The starting design is a 66-residue minibinder that lays two helices and a C-terminal tail against its target, a bacterial ChrR-like cupin domain-containing protein. Nothing here has been assayed: every structure and every effect on binding is a model's prediction.

Target sequence: MQRVLILKELFDIAAHQDELSWEPFHPGVDIYRLYKDSESGAAAALLRYKPGASVPMHVHTGFEHIFVLSGSQTDENGEHQTGTLVINSPDTHHSVMSQAGCIVLAIWEKPVLLCQES

Starting design: QNDKDLSDAEARRIIMRLLRELARLEKKKKNASDEERRRYDARSARIVKRIKRLAREHPGVKLYIF

Helix 1 of the binder runs past the target's M57, H58, H93 and C115. Helix 2 meets the target's V59, D91 and L113, and the tail follows the stretch from P111 to Q116, reaching F25 and W108. Each variant is compared with the working design, the best one so far, and every replacement is in the binder.

## V48S in helix 2

Does V48S make the association less stable? Yes, it is predicted to be far less stable, and valine stays. Valine rests against the target's V59 and D91, whereas serine only grazes them and H93. A small polar side chain probably cannot supply the same nonpolar cover.

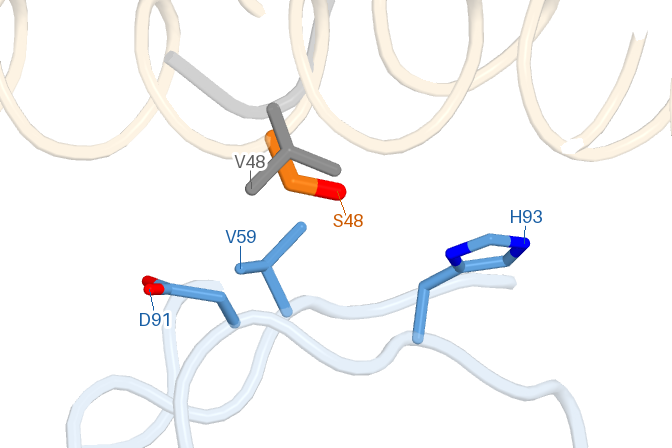
V48S beside the target's V59, D91 and H93, with the old side chain gray, the new one orange and target residues blue. Throughout, dashed lines are the polar contacts of just the one model drawn; the description keeps to bonds found in a majority of the models.

## L19F in helix 1

What should we expect of L19F? Improved binding, by the prediction, so this becomes the working design. Leucine touches the target's M57 and H58, and phenylalanine extends that reach to V59, L113 and C115. The broad ring seems to cover this largely nonpolar patch better, even though the binder's A23 eases off M57 and its I51 leaves L113.

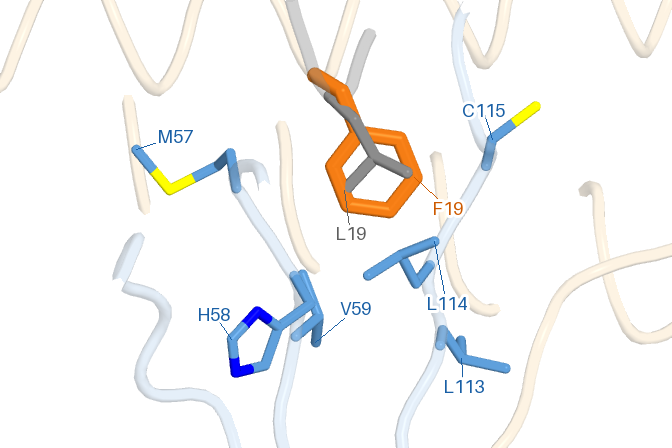
L19F among the target's M57, H58, V59, L113 and C115.

## A23L in helix 1

Briefly, what does A23L do to binding? It impairs it in the model, so alanine stays. Alanine only brushes the target's M57, while leucine presses against it. Added contact does not explain a loss, though leucine may crowd a methionine that the binder's F19 also uses.

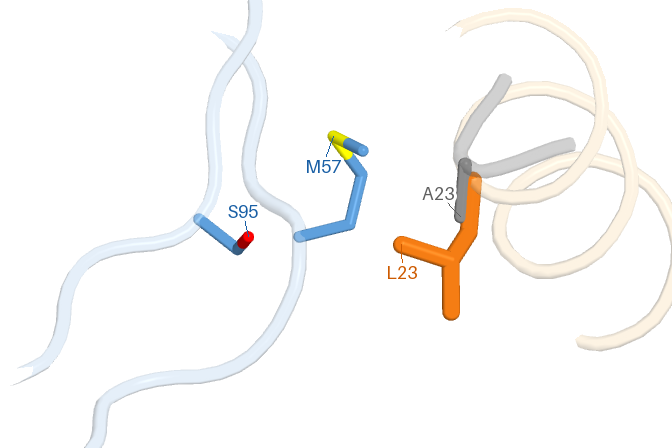
A23L near the target's M57 and S95.

## I65M in the tail

How does I65M compare with the working design? It matches it closely in predicted affinity and is not kept. Methionine retains isoleucine's contact with the target's P111 and adds L113. The cost of ordering a flexible side chain may cancel that gain.

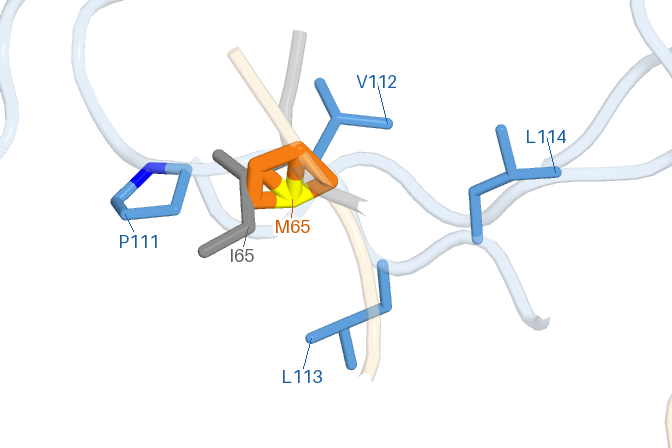
I65M alongside target residues P111 to L114.

## R20A in helix 1

What is the verdict on R20A? Neutral for predicted binding, and arginine remains. Its salt bridge to the target's E117 disappears, and alanine finds no lasting partner. Ion pairs exposed to water often contribute little, which may be the case here.

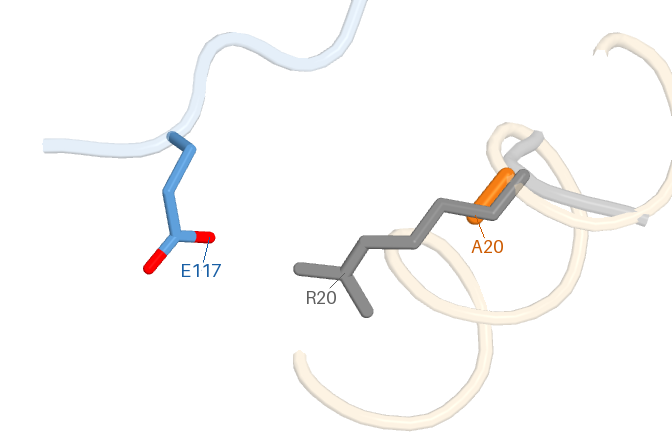
R20A with the target's E117.

## F19I in helix 1

Does F19I destabilize the association? Yes, severely in the model, and phenylalanine is retained. Isoleucine holds the target's M57 and C115 but loses H58, V59 and L113, and the return of the binder's A23 to M57 does not compensate. Like leucine, it apparently cannot span the patch as the ring does.

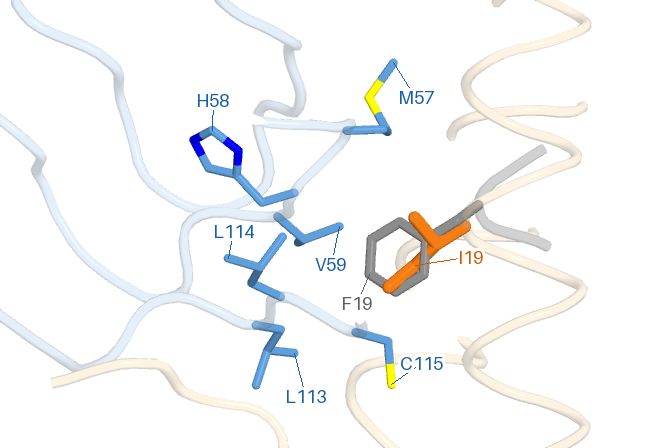
F19I among the target's M57, H58, V59, L113 and C115.

## I65V in the tail

What is the expected outcome of I65V? Probably unchanged binding, so the working design keeps isoleucine. Both side chains lie against the target's P111, suggesting that isoleucine's extra carbon does little here.

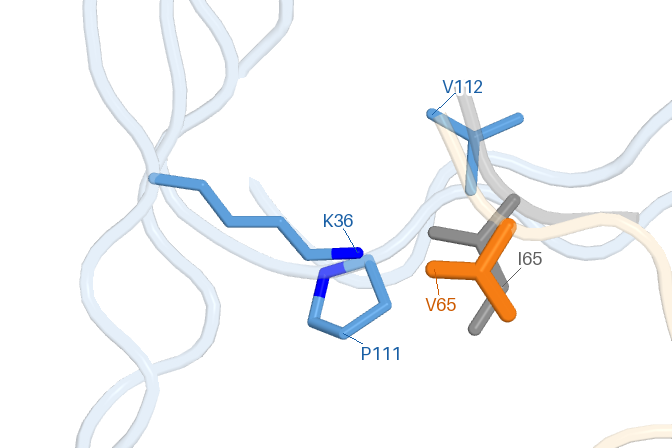
I65V near the target's K36, P111 and V112.

## A55M in helix 2

In short, how does A55M affect binding? It weakens predicted binding and is dropped. Alanine and methionine both meet the target's L113, so the longer side chain gains no new partner. Perhaps the helix sits too close to accommodate the bulk.

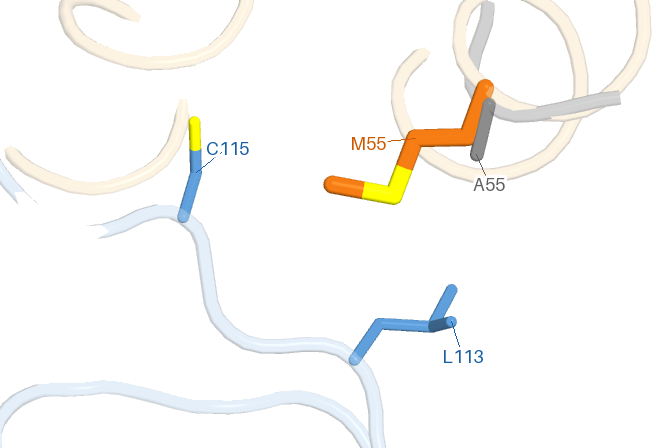
A55M beside the target's L113 and C115.

## L63P in the tail

Where does L63P stand against the working design? About level in computed affinity, and leucine stays. Leucine contacts the target's L114 and C115, while proline keeps only C115. The tail seems to tolerate both that loss and a stiffer backbone at this position.

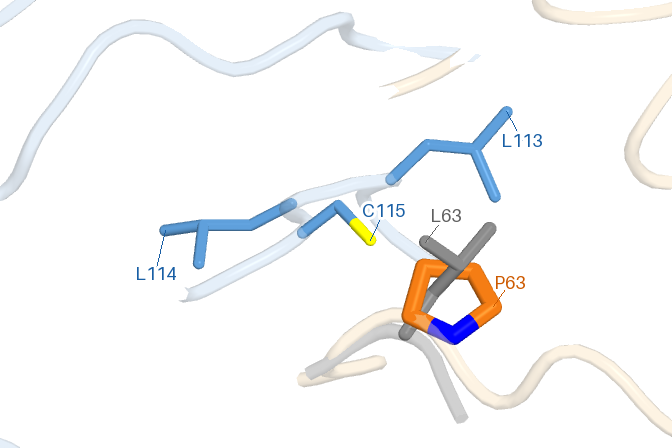
L63P alongside the target's L113, L114 and C115.

## S44H in helix 2

How should we judge S44H? Strongly detrimental to predicted binding, so it is discarded. Serine just skims the target's H93. With histidine, the model cannot place the binder reliably, leaving no new contacts to interpret. A lack of room for the ring is plausible, but only a guess.

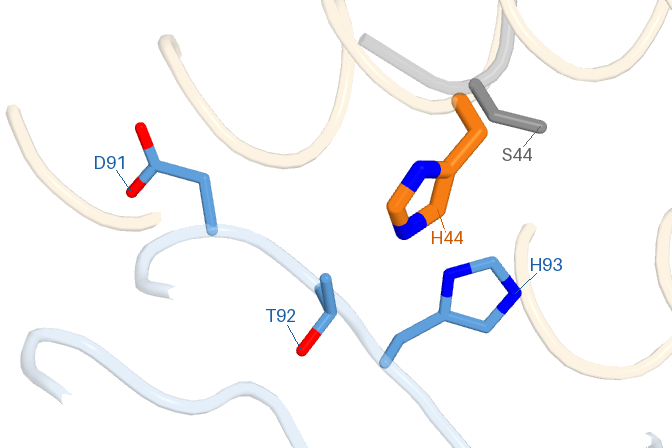
S44H near the target's D91, T92 and H93.

## Y64P in the tail

Is the association less stable with Y64P? Yes, much less so in the prediction, and tyrosine stays. Proline preserves the backbone hydrogen bond to the target's L114 and the contacts with L114 and Q116, and the binder's V48 even gains the target's H93. The contacts therefore do not explain the loss. Proline's restricted backbone may strain the tail where it pairs with the target's strand.

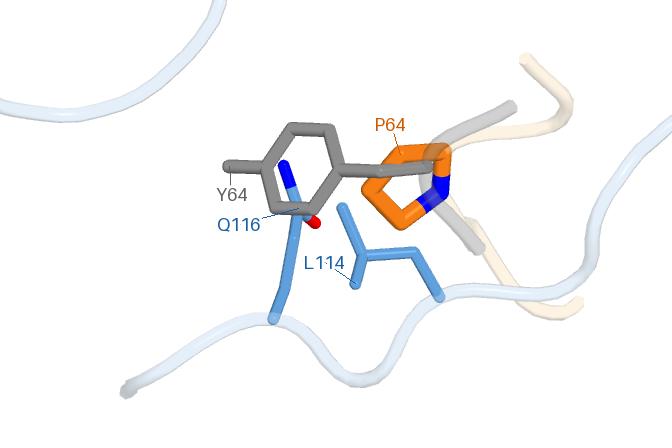
Y64P with the target's L114 and Q116.

## Y64F in the tail

What outcome is expected for Y64F? Binding is probably unchanged, and the variant is set aside. Phenylalanine keeps tyrosine's interactions with the target's L114 and Q116 and adds F25, while the binder's A55 loses the target's L113. The hydroxyl appears dispensable.

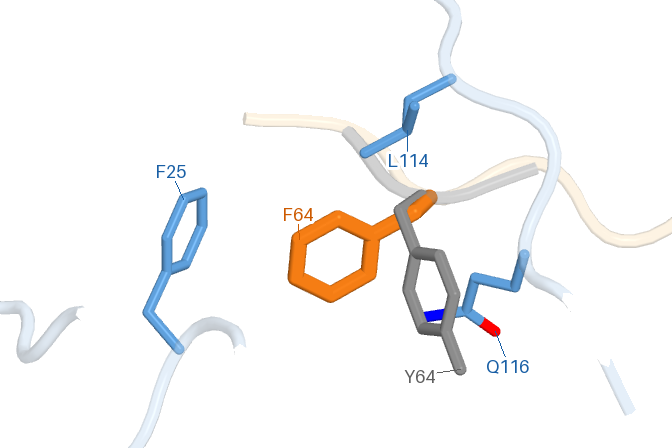
Y64F with the target's F25, L114 and Q116.

## Y64V in the tail

And Y64V, in brief? It has essentially no effect on modelled binding, so tyrosine remains. Valine also touches the target's F25, L114 and Q116 and keeps the backbone bond, while the binder's A55 again parts from L113. Position 64 seems to depend on backbone shape more than on an aromatic ring.

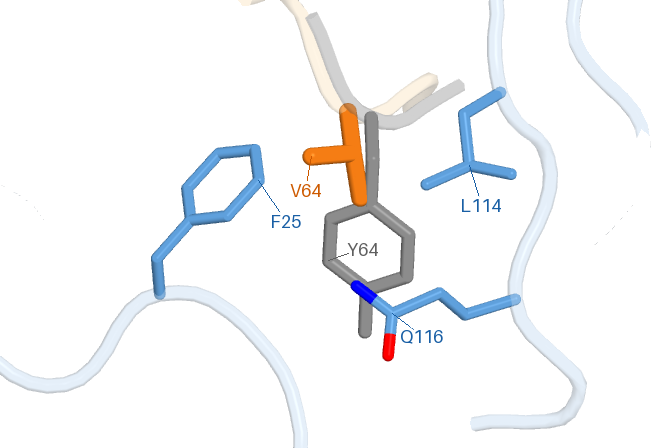
Y64V with the target's F25, L114 and Q116.

## R12K+R20E in helix 1

How does R12K+R20E measure up to the working design? Its predicted affinity is about the same, and neither replacement is kept. K12 still touches the target's C115 but lacks arginine's hydrogen bond to the Q116 backbone. E20 gives up the salt bridge with the target's E117 and makes no stable contact instead. Neither polar link looks essential.

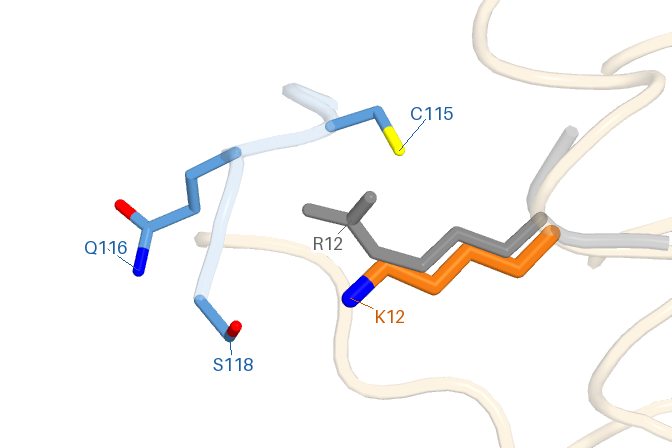
R12K near the target's C115, Q116 and S118.

## F66H at the tail's end

What is the verdict on F66H? Beneficial for predicted binding, and it joins the working design. Phenylalanine lies against the target's F25, V55, H58, W108, V112 and L114. Histidine keeps W108, trades the others for A43 and P111, and hydrogen-bonds to the backbone of G41.

The tail also pairs differently in this design, with the binder's L63 and I65 making backbone hydrogen bonds to the target's L114 and V112, respectively. The gain may come from this new seating as much as from histidine's own bond.

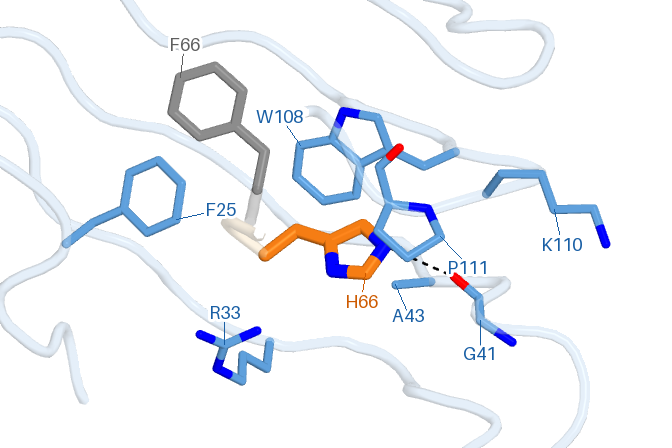
F66H among the target's F25, G41, A43, W108 and P111.

## K62V+L63F in the tail

Does K62V+L63F make the association less stable? Yes, computed stability falls, and both are dropped. V62 grazes the target's L113 to C115, where lysine grazes only L114. F63 keeps the backbone bond to L114 but shifts from C115 to Q116. The binder's H66 also loses its bond to the target's G41, and its E26 leaves M57. The tail may be unsettled, though neither replacement can be blamed alone.

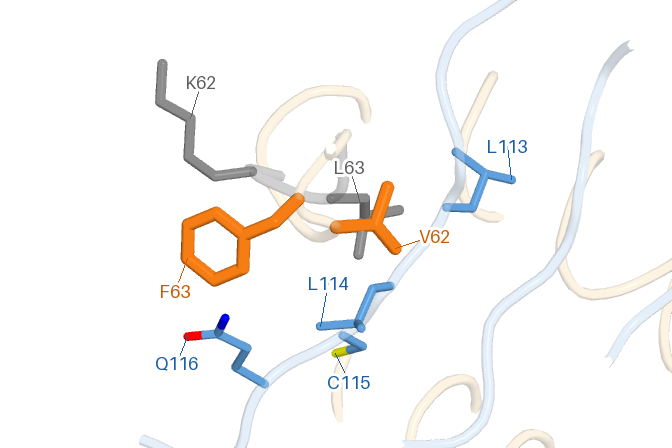
K62V+L63F alongside target residues L113 to Q116.

## V48S in a new background

What do we expect of V48S with F19 and H66 in place? Greatly diminished binding is predicted, so valine stays. This time serine keeps valine's contacts with the target's V59 and D91, and the binder's K49 and K52 gain D91 and T61, respectively. However, the binder's R12 loses the target's C115 and Q116, and its E26 loses M57. Both serine variants suggest that this site needs nonpolar bulk, and that proximity alone is not enough.

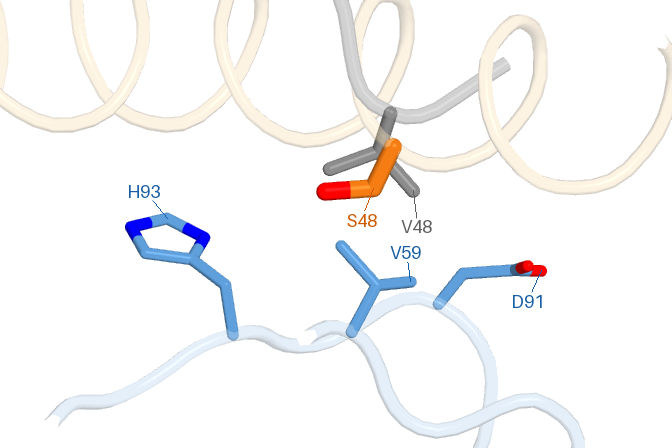
V48S beside the target's V59, D91 and H93.

## I65V+H66V in the tail

Briefly, what does I65V+H66V do to binding? It improves it in the model, and both replacements are kept. V65 retains the backbone bond to the target's V112 and the contacts with V112 and L114, and adds F25. V66 gives up the target's G41, A43 and P111, stays against W108, gains F25 and hydrogen-bonds through its backbone to K36.

Compact nonpolar side chains may fit well around F25. I65V alone is neutral in the F66 background, but the tail sits differently there, so the credit belongs to the pair.

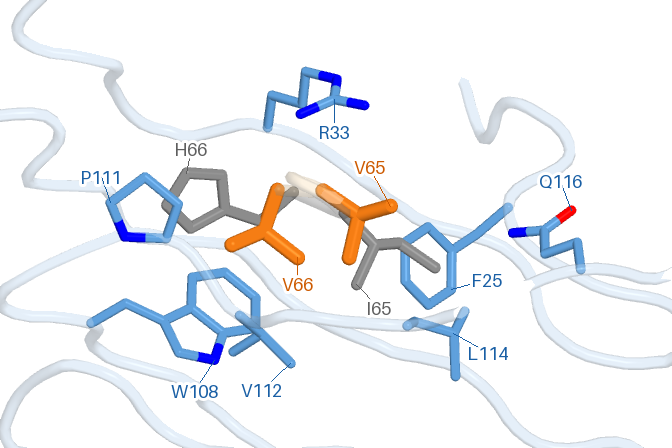
I65V+H66V among the target's F25, W108, V112 and L114.

## What this target wants

The best design overall carries L19F+I65V+F66V relative to the start. It is predicted to bind far better, with a confidently modelled interface.

Final design: QNDKDLSDAEARRIIMRLFRELARLEKKKKNASDEERRRYDARSARIVKRIKRLAREHPGVKLYVV

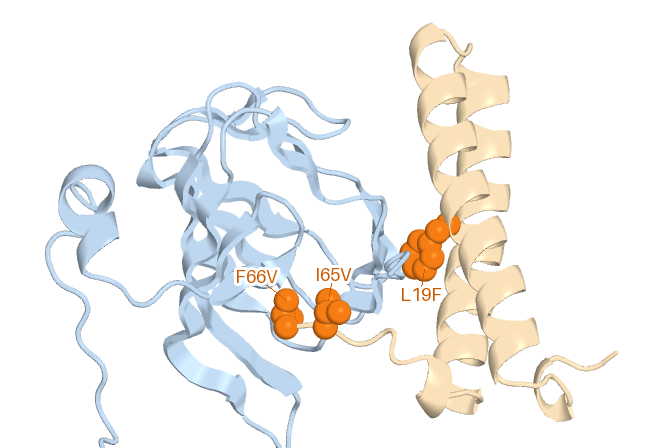
The whole final complex, with the target pale blue, the binder pale orange and the side chains of L19F+I65V+F66V as orange spheres.

On the binder's helices, the predictions favor an aromatic ring at 19, spanning the target's M57, H58, V59, L113 and C115, and a nonpolar valine at 48 against V59. The binder's I15, M16 and L22 add nonpolar contact, while its E26 hydrogen-bonds to the target's H93 and its K52 pairs with D91, although no variant tests these positions.

In the tail, they favor backbone pairing with the target's V112 and L114, with compact valines at 65 and 66 beside the target's F25 and W108. The polar links of the binder's R12 and R20, and its ring at 64, appear optional in the backgrounds tested. The predictions argue against serine at 48, leucine or isoleucine at 19, proline at 64, the K62V+L63F pair, and bulky replacements for the small residues at 23, 44 and 55.